Engineer: The target is the Water stress and hypersensitive response domain-containing protein from Flavobacteriia bacterium, possibly one domain of it.

Target sequence: MRSLSYLMVCLIISSCASFVRPEFVSYEGFKMGKMDAKQVSFSLSVKLKNPNSYALKVKKSSLSLSIDAGKIGILNLEKTIKLPRKKETIVEIPMNLSLEKGALMRMLTFSMQDSIKLNLEGDVRGGALFFTKKFPLSFSKSISPKALNPFNQND

Starting binder: QSIAKILKILIVYILGILVFIILFTLLDAIDYILNNFFGDDDDDDDDDDDDESKEERRERERQKMTQQFPTQFEQMLEKVAN

This is the structural model for those sequences.
């Protein structure tokens, strides 16, 4: 009986072995929403390609955002994102950043630095429509606040 | 009072810069997630011109966001001021 159960699990895993990685195609835009001292709402629109013969999804998830080891807040994905099978799809990714106490003060101090390290940590939940997994994310990027100030780009 | 309005505009400005930094970082993070979340091909040769083309495309997409941001941010600031 255990052998048959392992066979059924192996069949399921073998079906997932035909999986082809989705592709980031292009940035399509962003929208800014409500902003106050407690939260910031915004969205990112991107074109993604799902080459698989089945639909994919990314479920509502939360990531911890920090700058130079100082917590800024929690970044929340507000809805499930679906990628239809065999398609390039423009998806809007609605997000909300719940600000930690003192985050605005930290934001003021990082503008005085030549380089800061932004960190995203947490779990991303996704998979096919018939199953989902949690995938840990730990992503860091060093940036220059002065070089990224959009009002300074022309000089 | 005009001081309270100035503080609100300043807070929105700081948060707007934060959002831009987050969005700029997310463009790289999405590509990282897609490569690592769904598995990597470790056997690629890194001298492939396709890898440079991908980085050039990512830079073009970042530049598109950078060009678009001031206009949308100004519209949002105008909405807050009204």
């Amino acid at each position: 009986m255990r052998s048959l159960s392992y066979l059924m699990v192996c069949l399921i895993i073998s079906s997932c072995a035909s999986f082809v990685r989705p592709e980031f195609v292009s940035y399509e835009g962003f929208k800014m929403g409500k902003m106050d001292a407690k939260q910031v709402s915004f969205s990112l629109s991107v074109k993604l390609k799902n080459p698989n013969s089945y639909a994919l999804k990314v479920k509502k998830s939360s990531l911890s955002l920090s700058i130079d080891a100082g917590k800024i807040g929690i970044l929340n994905l507000e809805k499930t994102i679906k990628l239809p099978r065999k398609k390039e799809t423009i998806v809007e990714i609605p997000m909300n950043l719940s600000l930690e106490k003192g985050a605005l003060m930290r934001m003021l101090t990082f503008s005085m630095q030549d380089s800061i390290k932004l960190n995203l940590e947490g779990d991303v939940r996704g998979g096919a429509l018939f199953f989902t997994k949690k995938f840990p994310l730990s992503f860091s990027k060093s940036i220059s606040p002065k070089a990224l100030n959009p009002f300074n780009q022309n000089d | 009072q005009s001081i309270a309005k100035i503080l609100k505009i300043l807070i929105v400005y700081i948060l707007g810069i934060l959002v831009f930094i987050i969005l700029f970082t997310l463009l790289d993070a999405i590509d990282y997630i897609l490569n690592n979340f769904f598995g990597d091909d470790d056997d690629d040769d890194d001298d492939d011109d396709d890898d440079e083309s991908k980085e050039e495309r990512r830079e073009r997409e970042r530049q598109k966001m950078t060009q678009q941001f001031p206009t949308q941010f100004e519209q949002m600031l105008e909405k807050v001021a009204n």

All structures here are modeled, so every effect on binding is a prediction rather than a measurement.

What happens with A29N in binder helix 1 and Q68L in helix 2?

Analyst: Computed binding goes down, so the starting design remains the incumbent. Binder Q68 hydrogen-bonds to target Y27 and rests against it, whereas leucine cannot make that bond and hardly reaches the ring. N29 keeps alanine's contact with target F139 but puts a polar amide beside it. Either change could be responsible.

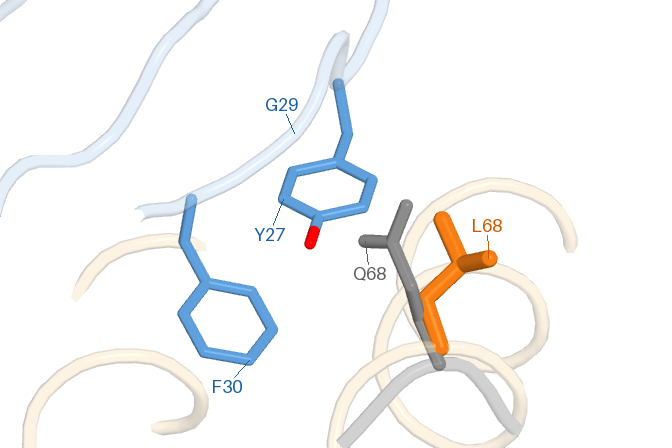
Q68L near target Y27, G29 and F30, with the old side chain gray, the new one orange and target residues blue. The close-ups each come from a single predicted structure, whose polar contacts are dashed; some don't hold up in repeat predictions, and the text doesn't count them.

Engineer: What about L15M and I30L, both in helix 1?

Analyst: The pair is predicted to bind much more weakly. M15 stays in the hydrophobic patch of target M35, V40, L99 and L104, trading D36 for A37. L30 keeps target F24 but loses V46. Both swaps preserve hydrophobicity, so shape may matter, though these modest shifts don't fully explain so large a drop.

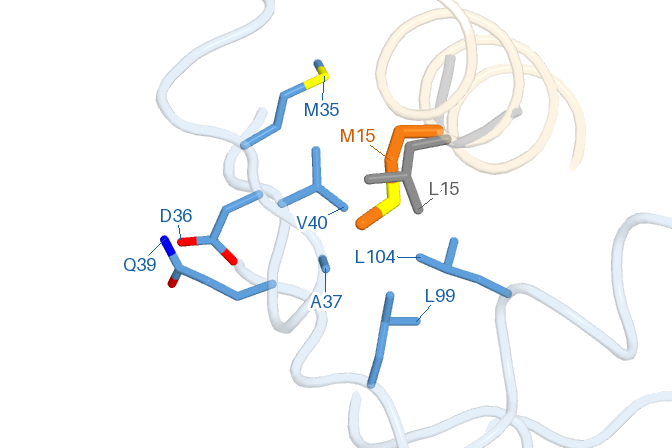
L15M among target M35, A37, V40, L99 and L104.

Engineer: And T25V in helix 1 with F73N in helix 2?

Analyst: That variant is expected to be a weaker binder. Valine resembles threonine in shape and touches the same target residues, L118, F139 and K141. Binder F73 lies against target F151, while asparagine finds no lasting partner. Losing that aromatic pairing is the likelier cost.

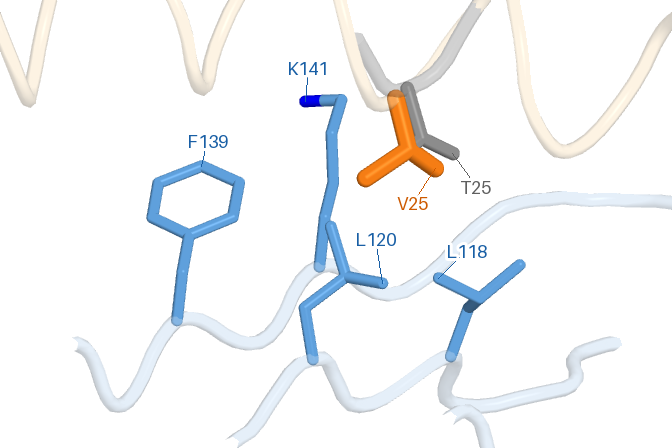
T25V beside target L118, L120, F139 and K141.

Engineer: How do A29F in helix 1 and M65A in helix 2 fare?

Analyst: Computed binding falls sharply. F29 reaches beyond target F139 to L63 and L120, and A65 still touches target Y27, as methionine does. The added ring may crowd a space suited to alanine, but this trial doesn't separate the mutations.

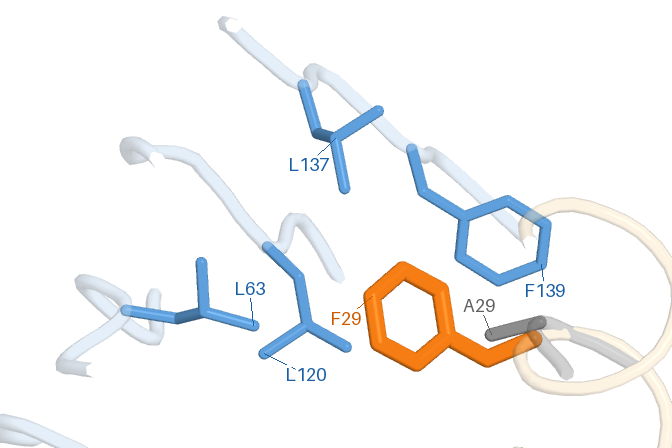
A29F with target L63, L120, L137 and F139.

Engineer: What do I33M in helix 1 and E61L in helix 2 do?

Analyst: They are predicted to weaken binding. M33 keeps target L137 and adds V124. L61 retains target F24 and Y27 but gives up S26 and glutamate's hydrogen bond to the Y27 backbone. Helix 1 also loses contacts elsewhere, including binder I30 with target V46, so the cause is unclear.

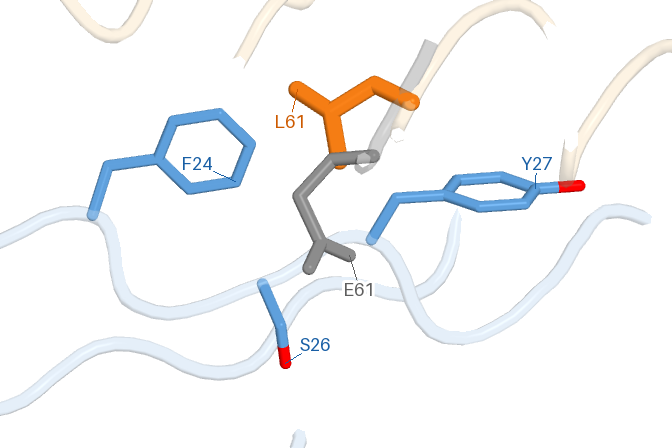
E61L next to target F24, S26 and Y27.

Engineer: What comes of L23F and Y32R in helix 1?

Analyst: The design is predicted to bind far worse, and its placement on the target is too uncertain to read new contacts. In the incumbent, L23 nestles among target F30, F42 and L44, and Y32 covers target L137 and F139. Extra bulk at the first site or charge at the second could disturb these hydrophobic patches.

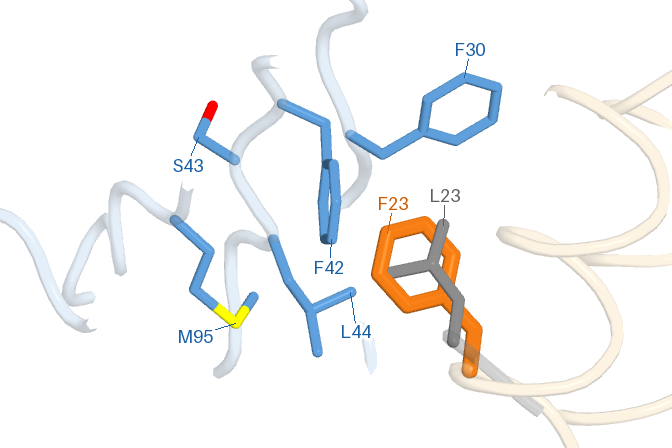
L23F with target F30, F42, L44 and M95.

Engineer: And I22Q in helix 1 with K64R in helix 2?

Analyst: Computed binding again drops steeply, with no reliable bound arrangement. The incumbent's I22 touches target F42 and L65, nonpolar neighbors that would offer a glutamine amide little. Binder K64 leans on target Y27 and bonds to its backbone. Arginine preserves that residue's charge, so I suspect I22Q more.

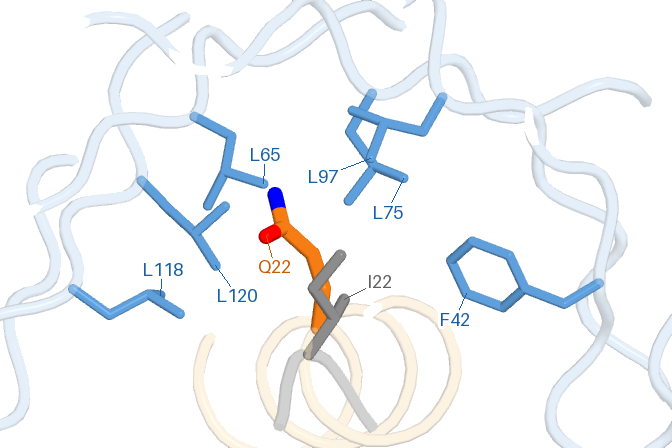
I22Q, laid onto the earlier design's pose, among target F42, L65, L75 and L97.

Engineer: What about M65L and F69N in helix 2?

Analyst: This is expected to be a much weaker binder, and its docked position is also uncertain. In the incumbent, M65 meets target Y27, while F69 spans target F30 and P150. A small polar asparagine probably cannot replace that ring, although the leucine may contribute too.

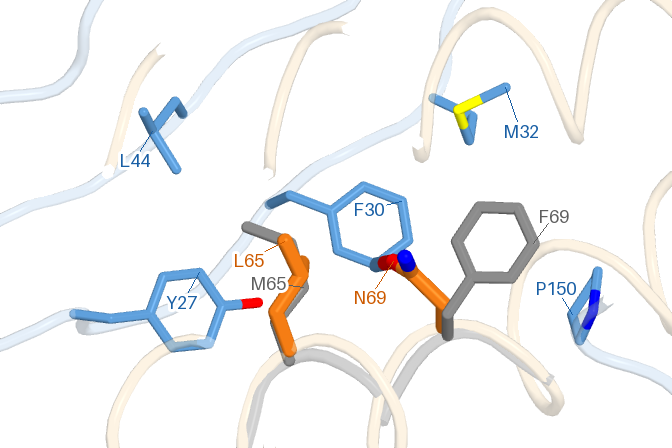
F69N and M65L near target Y27, F30, M32 and P150.

Engineer: How about F24M in helix 1 with E74R in helix 2?

Analyst: The pair is predicted to bind more tightly and becomes the incumbent. Binder F24 touches target K141 and L148, and E74 grazes target F151, yet neither replacement holds a steady contact. Elsewhere, binder F37 gains target V58 and binder F38 gains target G127, while other contacts disappear, including binder K64's hydrogen bond. The contacts don't clearly explain the gain.

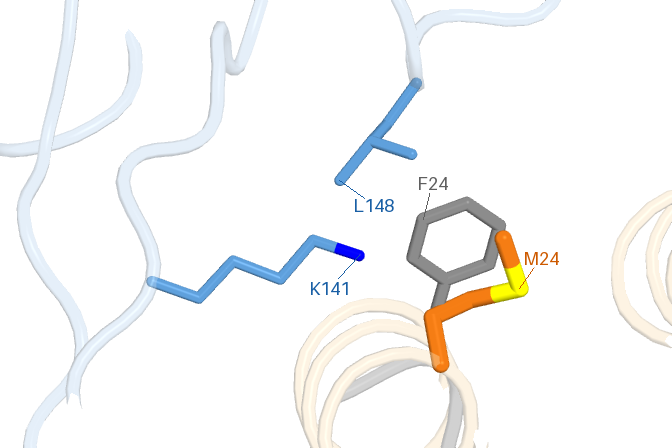
Binder F24M beside target K141 and L148.

Engineer: On that background, what do I22V and L26M in helix 1 do?

Analyst: Computed binding is about level, so neither is kept. V22 holds target F42 and exchanges L65 for L75. M26 holds target M95 and exchanges L44 for L75. This region seems to tolerate some reshuffling among nonpolar side chains.

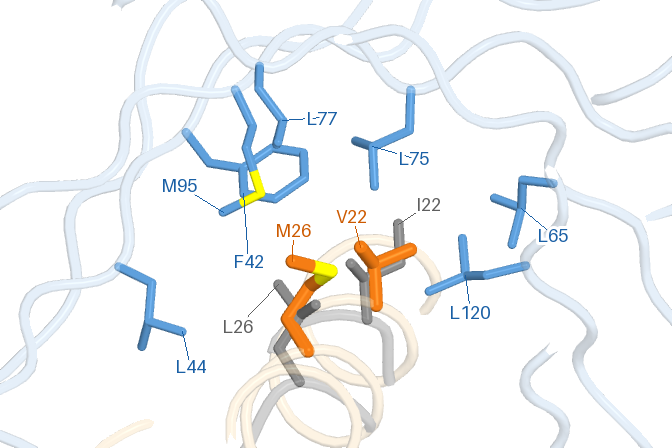
I22V and L26M among target F42, L44, L65, L75 and M95.

Engineer: And F20Y with Y32Q, also in helix 1?

Analyst: Predicted binding is essentially unchanged, and the incumbent stays. Y20 meets target L148 just as phenylalanine does. Q32 loses target L137 but keeps F139, which suggests that binder position 32 can do without a ring.

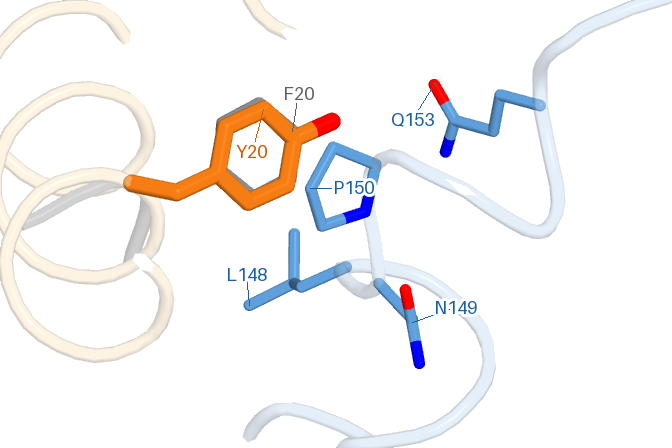
F20Y near target L148, N149, P150 and Q153.

Engineer: What happens with L34A and F37I at the end of helix 1?

Analyst: They are predicted to weaken binding greatly. Binder L34 covers target P22, E23 and F24, whereas alanine only brushes R21 and P22. Binder F37 reaches target V58, V124 and F135, but isoleucine keeps only F135. The binder's neighboring F38 also loses target L56 and G127. Shrinking both side chains probably loosens this whole end.

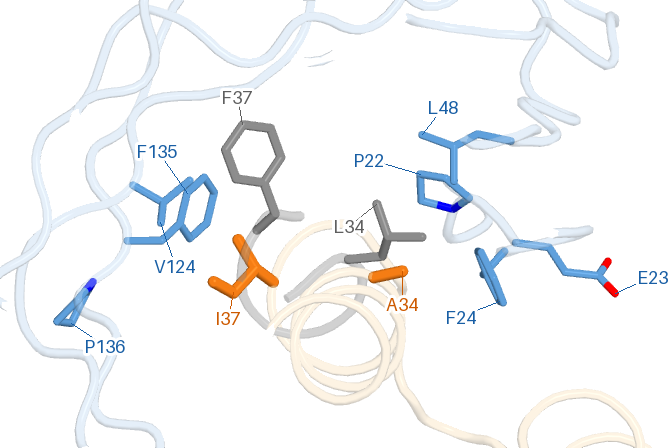
F37I and L34A with target P22, E23, F24, V124 and F135.

Engineer: How do L23N and Y32I in helix 1 compare?

Analyst: That design is predicted to bind worse than the incumbent. N23 stays against target F42 and L44 but loses F30, and I32 keeps target F139 without L137. Since Q32 shows the same loss in a neutral trial, the likelier problem is a polar group at binder position 23, in hydrophobic surroundings.

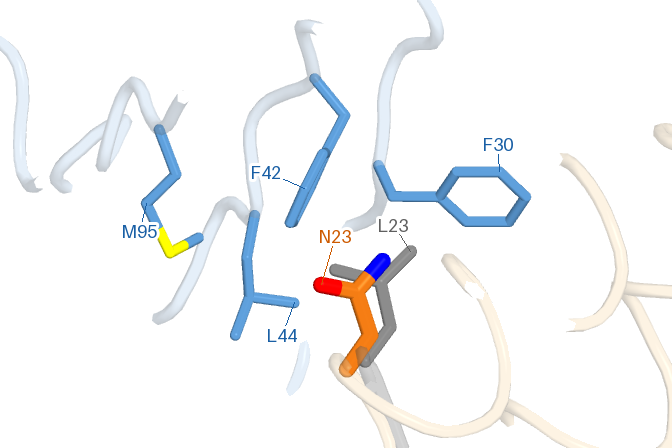
L23N among target F30, F42, L44 and M95.

Engineer: What about E61A and M65A in helix 2?

Analyst: Computed binding goes up, and both mutations join the incumbent. A61 still touches target F24 and Y27, despite losing S26 and the backbone hydrogen bond, and A65 still touches Y27. Binder R57 gains packing with target F24 and V25, and binder Y32 with target S138. Small, helix-favoring alanines may let helix 2 settle against the target strand. In hindsight, A29F looks the likelier cause of the earlier drop involving M65A.

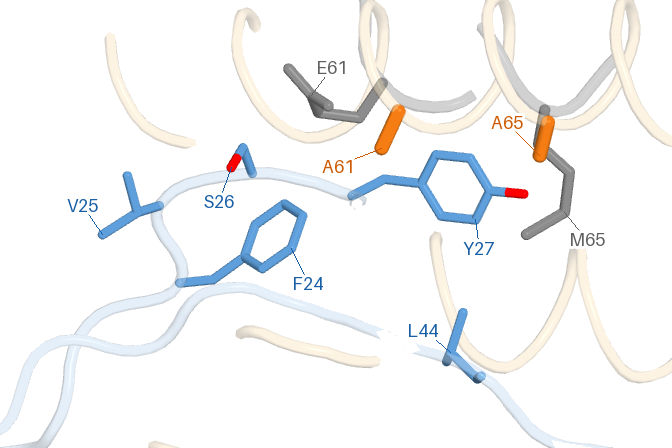
E61A and M65A facing target F24, V25, S26 and Y27.

Engineer: What does T25V in helix 1 do when paired with D40G in the binder's loop?

Analyst: Computed binding hardly moves, so neither is adopted. V25 matches threonine's contacts with target L118 and F139, and binder position 40 only skims target R21 in either form. This supports F73N as the main liability in the earlier T25V trial.

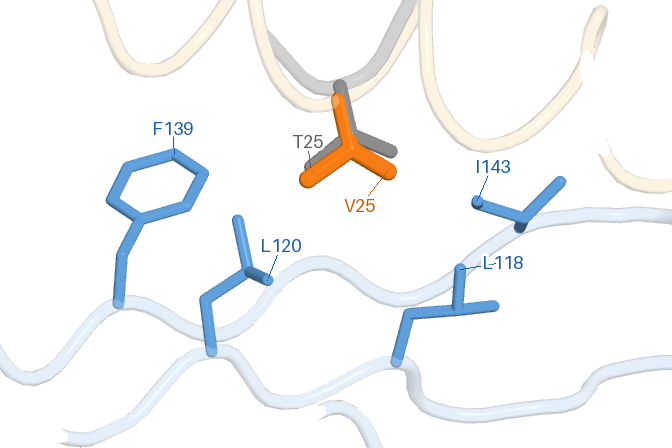
T25V beside target L118, L120, F139 and I143.

Engineer: And I14L with F37M in helix 1?

Analyst: The variant is expected to bind about as well, leaving the incumbent in place. L14 keeps target L108 but loses M107. M37 keeps target V58 and V124 while giving up R125, G126 and F135. A long, flexible nonpolar chain can apparently stand in for the ring.

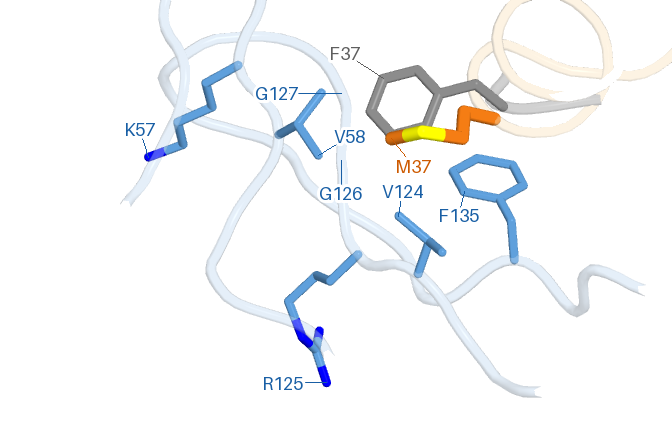
F37M near target V58, V124, R125, G126 and F135.

Engineer: What follows from I21L and D28E in helix 1?

Analyst: The design is predicted to bind more weakly. L21 sits against target I143 and L148, which isoleucine only grazes. E28 preserves the salt bridge to target K141 and adds F139. However, binder Y32 loses its packing and backbone hydrogen bond with target S138, and binder F20 loses target P150. The new side chains may gain their contacts by displacing others.

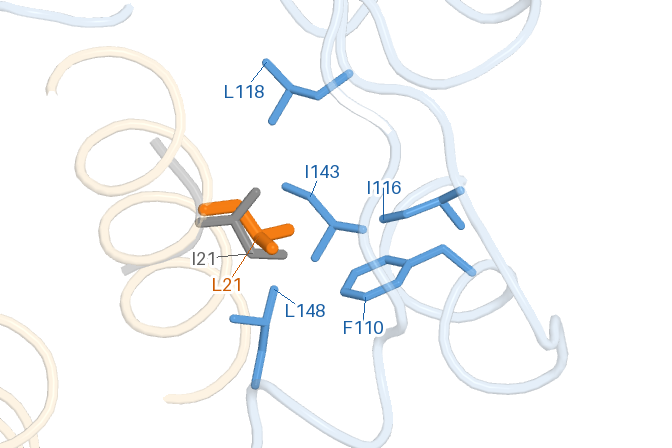
I21L among target F110, L118, I143 and L148.

Engineer: How about I17L and F20Y in helix 1?

Analyst: Computed binding goes down. Binder I17 and F20 both touch target P150, and neither replacement does: Y20 keeps target L148, which L17 scarcely reaches. F20Y appears in an earlier neutral pair, so I17L is more suspect, though the background differs.

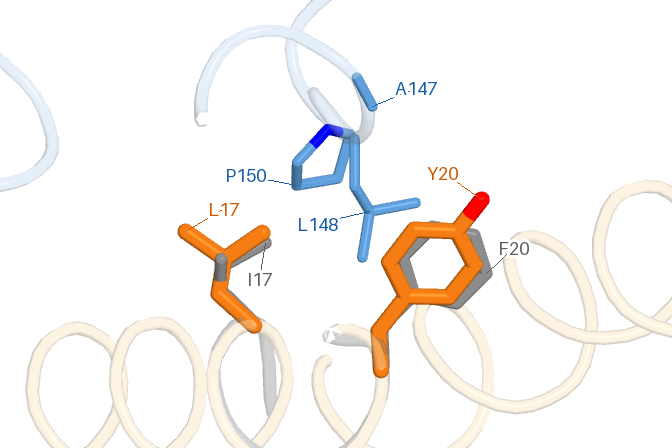
F20Y and I17L beside target A147, L148 and P150.

Engineer: Which design comes out best overall?

Analyst: The incumbent carrying F24M, E61A, M65A and E74R. It is predicted to bind far better than the start, with a confidently modeled interface.

Final binder: QSIAKILKILIVYILGILVFIILMTLLDAIDYILNNFFGDDDDDDDDDDDDESKEERRERARQKATQQFPTQFRQMLEKVAN

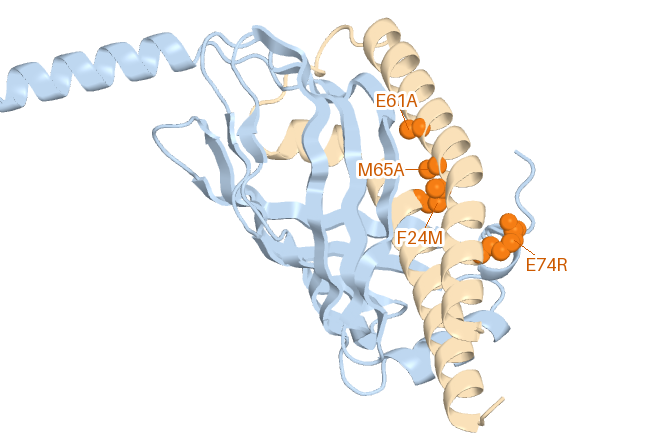
The final complex, with the target pale blue, the binder pale orange and side chains that differ from the start as orange spheres.

Engineer: What does this target want from a binder?

Analyst: The predictions favor a long hydrophobic face on helix 1, although paired mutations make each position's preference an inference. Binder L15, I22, L23 and I30 suit aliphatic side chains, against target M35, F42, F30 and F24 respectively. Binder I17 and F20 cover target P150, position 29 seems best kept small, and the end bearing L34 and F37 favors nonpolar bulk.

On helix 2, they favor alanines at 61 and 65 beside target Y27, with aromatic F69 and F73 against target F30 and F151. The best design also retains salt bridges from binder D28 to target K141 and binder R57 to target E23, plus binder Q68's hydrogen bond to target Y27.

They argue against polar amides at binder positions 22, 23, 69 and 73, rings at 23 and 29, and shrinking 34 and 37 together. Even swaps between isoleucine and leucine deserve caution, and added contacts alone don't ensure tighter predicted binding.